Side-chain choices for a minibinder against a bacterial RNA ligase domain

The target is a bacterial RNA ligase domain-containing protein, and the sequence used here may cover just one domain. The site in question is a largely helical patch bordered by loops, with a mixture of nonpolar, polar and charged side chains.

Target sequence: MLVKYPRTLHVPWSIGITSDDRVLQNMDGFQNQEVVVLEKLDGENTSLYKDAMHARSLSSMHHPSRTWVKTLQGSIGYRIPEGWRICGENVYACHSIHYTELTSYFYVFSIWNEKNECLSWDETVVWCEKLGLVHVPVLYRGPYNEKAIRSCYSGKSIFGGIQEGYVLRFTETFHYDDFSQSVGKFVRKDHVQTNKHWMTQTVIPNQLAK

The starting minibinder, 67 residues long: SEYLRAFMDHLRIFAQIFNMYKANNGGYLSEEDSRDIYKGQLKDLKESFPDEDDQKVYDLFVELVKQ

The two are predicted to dock like this:
Amino acid sequence: MLVKYPRTLHVPWSIGITSDDRVLQNMDGFQNQEVVVLEKLDGENTSLYKDAMHARSLSSMHHPSRTWVKTLQGSIGYRIPEGWRICGENVYACHSIHYTELTSYFYVFSIWNEKNECLSWDETVVWCEKLGLVHVPVLYRGPYNEKAIRSCYSGKSIFGGIQEGYVLRFTETFHYDDFSQSVGKFVRKDHVQTNKHWMTQTVIPNQLAK
Amino acid sequence: SEYLRAFMDHLRIFAQIFNMYKANNGGYLSEEDSRDIYKGQLKDLKESFPDEDDQKVYDLFVELVKQ
């Protein structure tokens, strides 16, 4: 069963909020939580299943920007448990940010089991190792601390180029229905989210590290 | 030809994925792990290119991984 990736709400101090975006009213639900802060990569949200894949839309079509990740899905899908999905960012195509030092074109940010629960971050790392996948960079892990989390925006990605922002999530497992209270994002000022029309443009791949 | 280009492009992507897997595993893959990864890649390749000779595919893959 294919599952659409949930809408991530902005943290209150996020700068790149557009009129269609939703914002957490406060961070009260995070105050007694251990969290992990992950680099937000500029690409296409993609879910990999045992026998299928899709972008943010469940009815994704073939496109040259998706060929690499589609081939990846074919090579590792038999090792994905039935009813699970591996969610990550497809960064093959250059969107708004040009990456120059990538180590892969797919970076995992969450894994979901057959009960539609997001795995803890520790279990996510274990499964990335099992499947030969890489995850997005971890910028902070520890108790919720607004000062520490706000410092996770440095402006530079470790993969070269500008940092888009970051994603804050509970370190522990949470259910899909609790996503909007368990996850938040920060996006930089003036980040252009025109990626929904990029499919009509010539694909320019991001660069891998030498 | 278009068929040959598609086949070789598919193999090049597989070689990239294999080399990234190795790099992400500290630059080392056991013989068993290497065989398991290749087996999955071959299964996927055969869905798109079912008539290609297994030994030919293996020989080409080995050459691409060395690059």

All structures here are modeled rather than measured, so read every effect on binding as a prediction. Each variant is made from the best design so far, called the reference, and compared with it. The first reference is the starting design, which cannot be placed on the target with any confidence. Mutations always refer to the binder.

True or false: the N24F variant would outperform the reference in binding the target? False, it is predicted to underperform. The mutation replaces a small polar amide in the binder's first helix with a bulky aromatic ring. Neither design has a dependable placement, so no particular contact explains the drop. Asn24 stays.

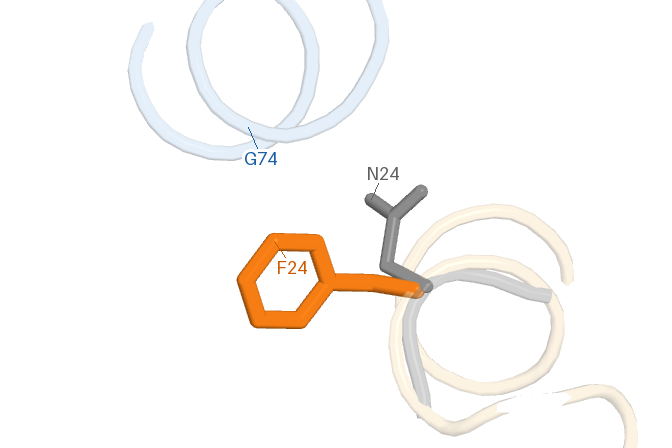
The binder's N24F mutation is shown near target Gly74, with the old binder laid onto the new pose, the old side chain in gray, the new one in orange and the target residue in blue. These views use one predicted model apiece and draw its polar contacts as dashes; some don't hold up in repeat predictions, and the text doesn't count them.

Is I17L a good idea or a bad idea for binding? A bad idea; predicted binding drops. Leucine matches isoleucine in size and is similarly nonpolar, but it branches farther from the backbone. Shape may therefore matter at this first-helix position, though both poses are too uncertain to show how. The binder keeps Ile17.

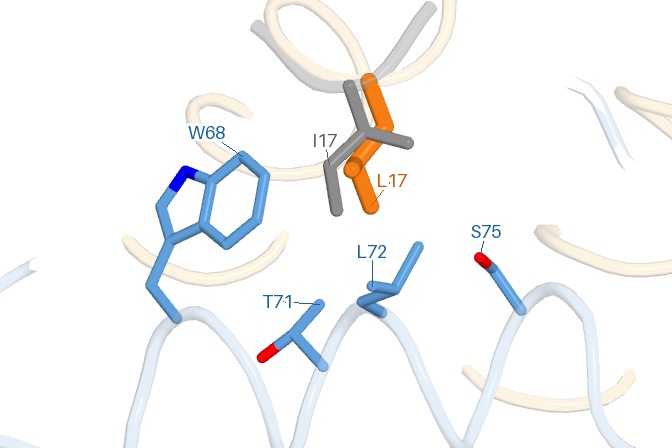
I17L is shown with target Trp68, Thr71, Leu72 and Ser75.

Hypothetically, would F14D make this binder worse or better at binding the target? Worse, by prediction. An aromatic residue in the first helix gives way to aspartate, which is short, charged and generally a poor fit within helices. That could unsettle the binder, but there are no trustworthy contacts to check before or after. The mutation is set aside.

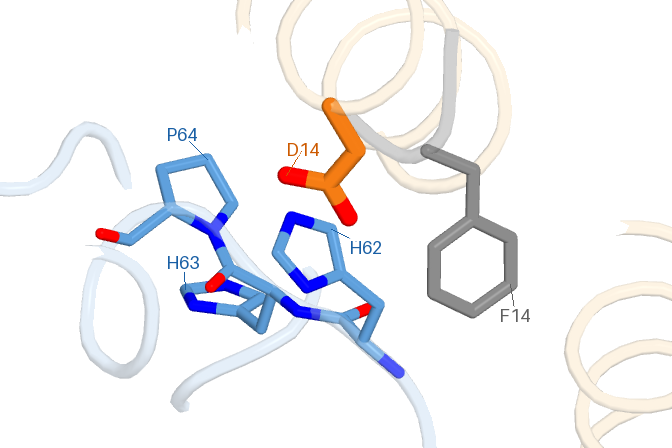
F14D is shown with target His62, His63 and Pro64, the old binder superimposed on the new pose.

Does M20W weaken or strengthen the binder's association with the target? It is expected to weaken it. Flexible methionine in the first helix becomes a large, rigid tryptophan, which may be harder to accommodate. With neither design reliably placed, that is an inference from chemistry alone. The binder retains Met20.

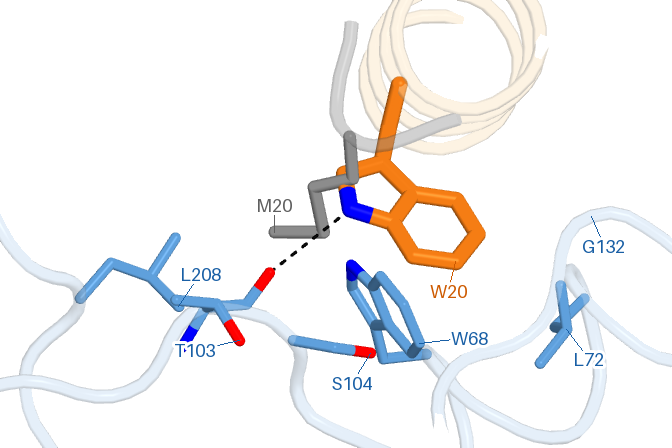
M20W is shown with target residues including Trp68, Leu72, Thr103 and Leu208.

So if I introduce Y21F+K43E, does binding go down? No, predicted binding holds about steady. One mutation removes a hydroxyl from a ring in the first helix, and the other reverses a charge in the second. The pose remains unresolved, and the tie could reflect either two small effects or two that cancel. Neither mutation is carried forward.

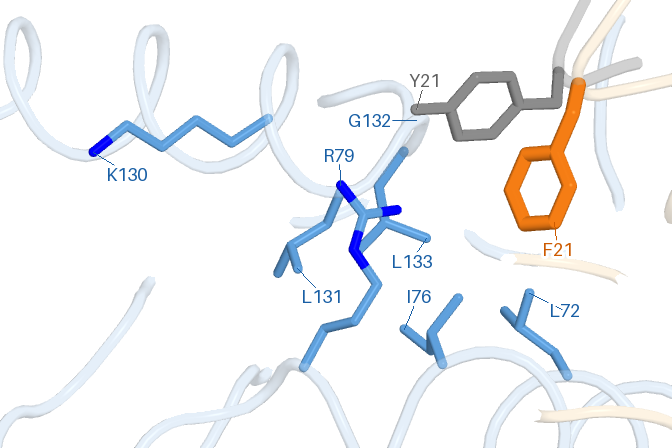
Y21F is shown with target residues including Ile76, Arg79, Leu131 and Gly132.

True or false: Q16F+G40M would bind the target better than the reference does? False, it is computed to do worse. The pair adds nonpolar bulk to both helices, replacing an amide in the first and a glycine in the second. No reliable interface emerges, and the loss cannot be assigned to either mutation alone. The starting design remains the reference.

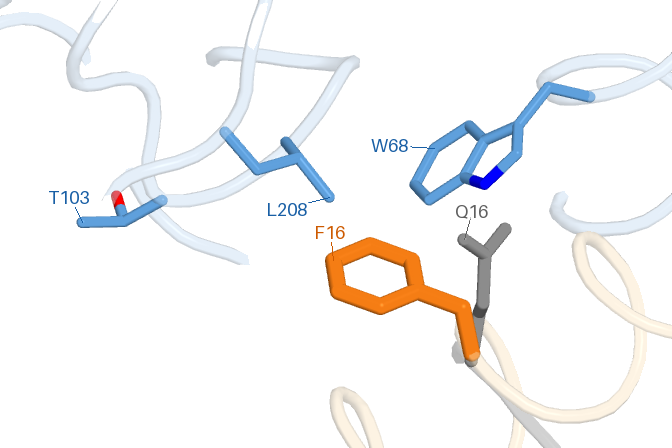
Q16F is shown with target Trp68, Thr103 and Leu208.

What about D36E: good idea or bad idea? Good idea, predicted affinity rises. Where the design with Asp36 has no settled placement, this variant has a credible one, with Glu36 in the binder's second helix resting against target Tyr78. Glutamate keeps the negative charge and adds a methylene group, which plausibly gives it the reach to lie against the ring. The D36E variant becomes the reference.

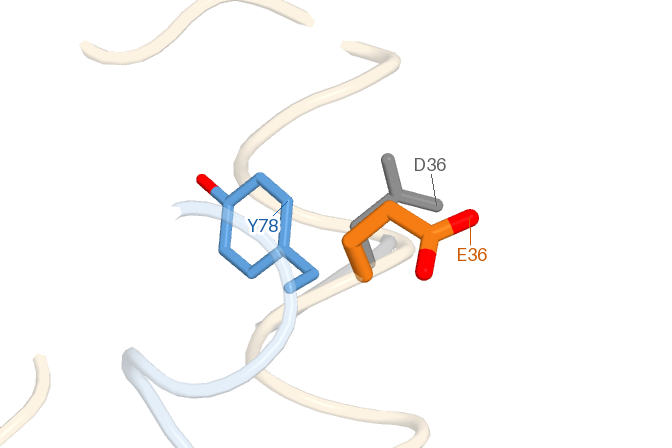
D36E is shown beside target Tyr78, with the old binder laid onto the new pose.

Would Q41H, hypothetically, make binding worse or better? Worse, according to the prediction. In the reference, Gln41 in the binder's second helix sits against target Ser75 and hydrogen bonds to it. With histidine, the binder's placement becomes uncertain. Histidine can also form hydrogen bonds, but its ring may not reproduce the reach and angle of the flexible amide. Gln41 is kept.

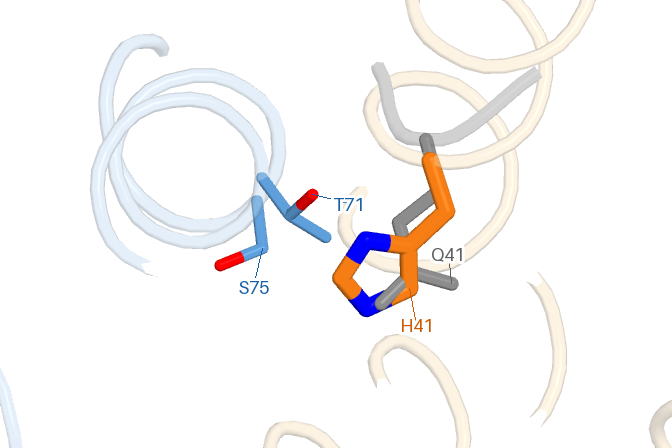
Q41H is shown with target Thr71 and Ser75.

Does the H10F variant weaken or strengthen the association? It weakens the modeled association. His10 in the binder's first helix contacts target Thr67, whereas the phenylalanine variant lacks a dependable pose. A polar ring may be a better neighbor for the threonine hydroxyl than a larger hydrocarbon ring, although the contacts do not establish this. The reference is unchanged.

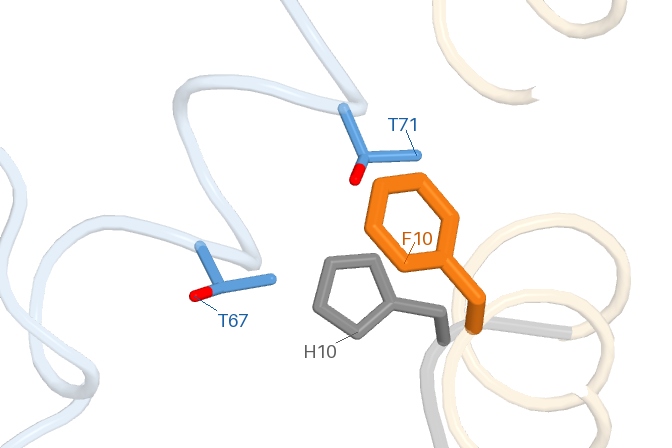
H10F is shown with target Thr67 and Thr71.

If I introduce N24I, does binding go down? Yes, it is predicted to drop. The binder's Asn24 lies against Gly132 in a target loop and hydrogen bonds to its backbone. An isoleucine side chain cannot make that bond, and the variant can no longer be placed reliably. Since phenylalanine also fares worse here, the position seems to favor a side chain that can hydrogen bond. N24I is not adopted.

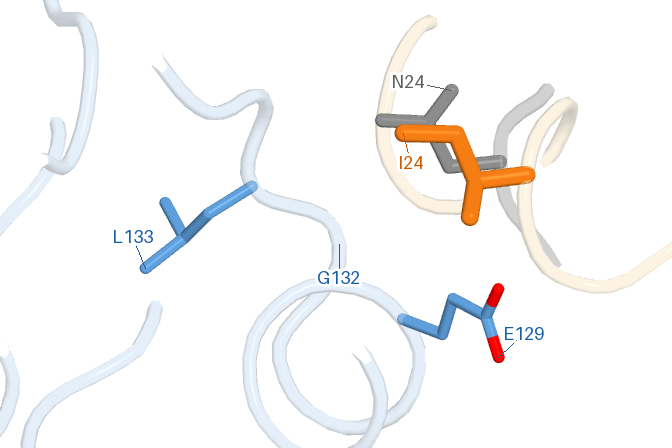
N24I is shown with target Glu129, Gly132 and Leu133.

True or false: the D44S variant would outperform the reference? False, the two roughly tie in predicted binding. Asp44 in the binder's second helix forms a salt bridge with target Lys70 and a hydrogen bond with target Thr71, while serine only grazes both. Those polar contacts may bring little net benefit, perhaps because water serves the same groups nearly as well. The reference keeps Asp44.

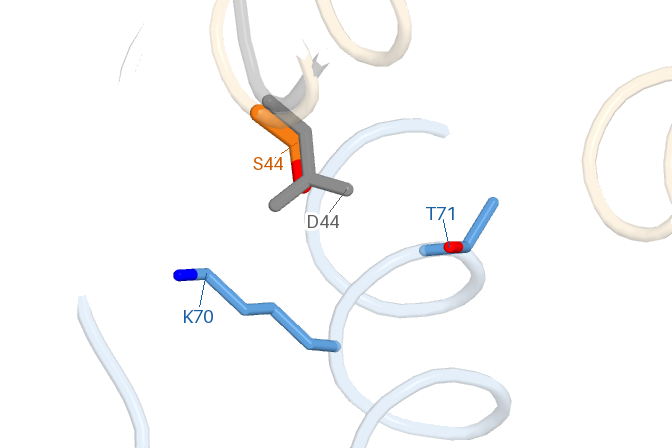
D44S is shown with target Lys70 and Thr71.

And I17Y+D44S: good idea or bad idea for binding? Bad idea; predicted binding falls sharply. In the reference, the binder's Ile17 nestles among target Trp68, Thr71 and Leu72, and its Asp44 bonds to target Lys70 and Thr71. The double mutant has no trustworthy pose. Because D44S alone is about neutral on the same reference, I17Y is the likely cause. Tyrosine is probably too bulky for this spot, and the earlier loss with leucine also suggests a need for a particular shape. Both mutations are discarded.

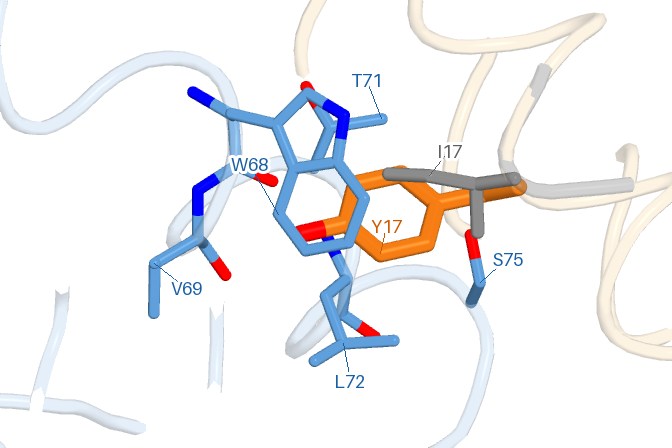
I17Y is shown with target residues including Trp68, Thr71 and Leu72, the variant laid onto the reference pose.

Hypothetically, would Y21L make this binder worse or better? Better, and by a large predicted margin. Tyr21 in the binder's first helix touches target Ile76, Arg79, Leu131 and Gly132, and hydrogen bonds to Arg79. Leucine keeps only the contacts with Ile76 and Gly132, so contacts alone do not explain the gain. A compact aliphatic side chain may seat more comfortably between the target's helix and loop than a ring does. That would fit the earlier tie with phenylalanine, although it came alongside K43E on a different reference. Y21L joins D36E in the new reference.

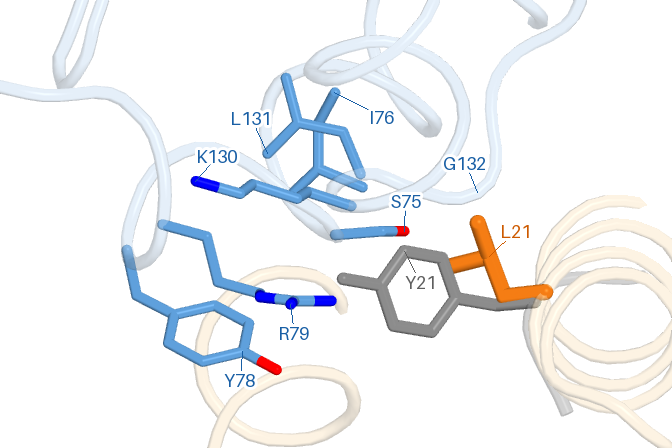
Y21L is shown with target residues including Ile76, Arg79, Leu131 and Gly132.

Does F14M+N24R weaken or strengthen the binder's hold on the target? It is predicted to strengthen it. Both mutations lie in the first helix. The binder's Phe14 rests against target Thr71, which Met14 only brushes. Arg24 preserves the packing and backbone hydrogen bond that Asn24 makes with target Gly132, and adds a hydrogen bond to the backbone of target Thr103. Elsewhere, the binder's Gln41 gains contact with target Thr71. A long hydrogen bond donor linking two loops is an appealing explanation, but neither mutation is tested alone, so the credit belongs to the pair. Both enter the reference.

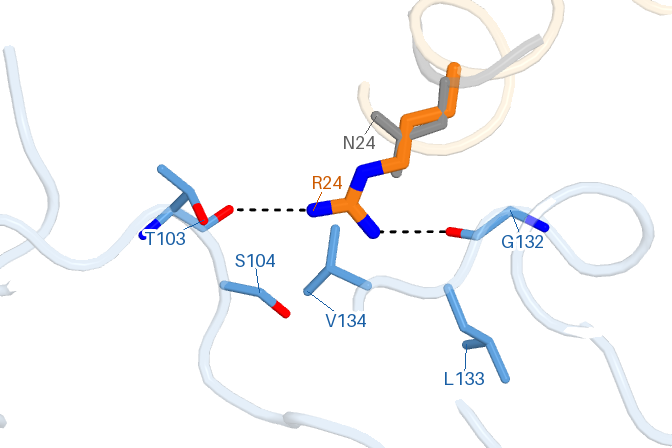
N24R is shown with target Thr103, Ser104, Gly132, Leu133 and Val134.

So if I introduce I13Y, does binding go down? No, it is expected to stay about level. Ile13 in the binder's first helix lies against target Trp68 and Thr71. Tyrosine keeps those contacts, reaches target Thr67 and Tyr92, and hydrogen bonds to the latter. Meanwhile, the binder's Met14 settles against target Thr71 and its Gln41 loses that contact. The broader footprint brings no clear advantage, possibly because accommodating the ring offsets what it adds. Ile13 stays.

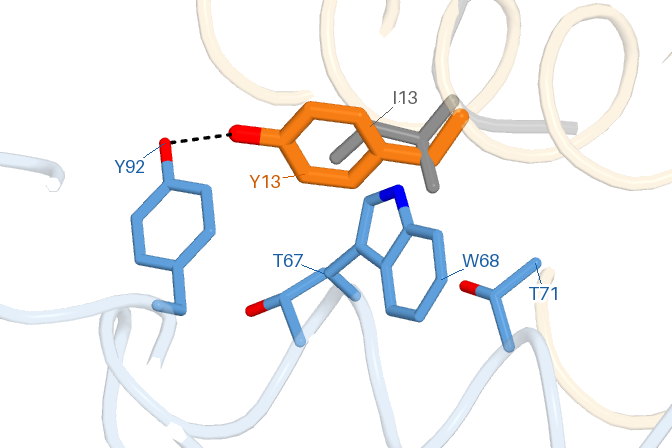
I13Y is shown with target Thr67, Trp68, Thr71 and Tyr92.

True or false: D33I would beat the reference in binding the target? False, the prediction is a near tie. Asp33 in the binder's second helix hydrogen bonds to target Tyr78. Isoleucine makes only glancing contact with that tyrosine, and the binder's Ile37 loses its contact with the ring as well. These losses appear tolerable, though the contacts do not show why. The reference keeps Asp33.

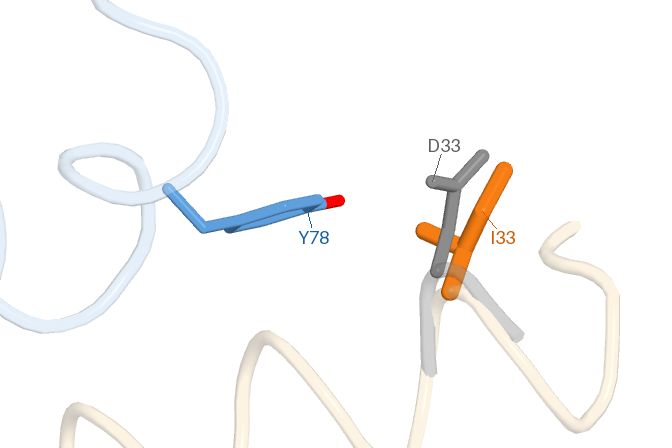
D33I is shown beside target Tyr78.

Which design ranks highest overall? It is D36E+Y21L+F14M+N24R, which is predicted to bind far better than the starting design and has a confidently modeled interface.

Its sequence: SEYLRAFMDHLRIMAQIFNMLKARNGGYLSEEDSREIYKGQLKDLKESFPDEDDQKVYDLFVELVKQ

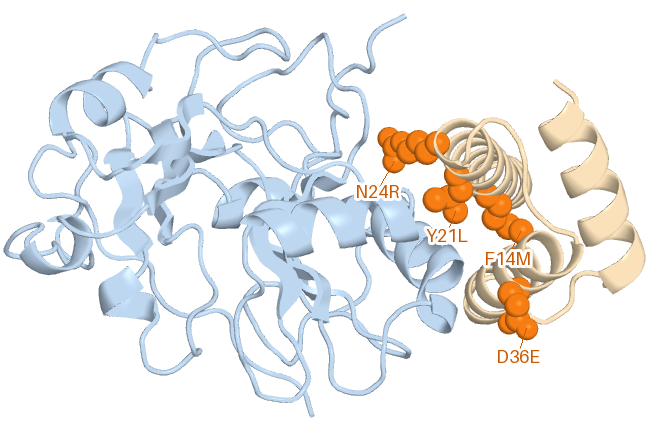
The whole final complex is shown with the target in pale blue, the binder in pale orange and the side chains changed by D36E+Y21L+F14M+N24R as orange spheres.

What does this target want from a binder? The predictions favor a first helix with nonpolar side chains of moderate size. The binder's Ile13, Ile17 and Met20 gather around target Trp68, to which its Gln16 hydrogen bonds. Isoleucine is the best residue tried at binder position 17, where it also meets target Thr71 and Leu72, and leucine is strongly favored at position 21, against target Ile76 and Gly132. Position 24 appears to need a hydrogen bond donor for the target's loop backbone, with arginine favored when paired with Met14.

On the binder's second helix, the predictions favor Glu36 against target Tyr78 and Gln41 bonded to target Ser75, with Ile37 touching both target residues. The binder's Asp44 and Glu47 form salt bridges with target Lys70. There is some latitude, since serine at binder position 44, isoleucine at 33 and tyrosine at 13 each leave predicted binding about the same.

The substitutions to avoid, by these predictions, are leucine and probably tyrosine at binder position 17, nonpolar residues at 24, tryptophan at 20, aspartate at 14, phenylalanine at 10, histidine at 41 and the Q16F+G40M pair. Across these variants, a side chain's shape and chemistry seem a better guide to predicted binding than how much of the target it touches.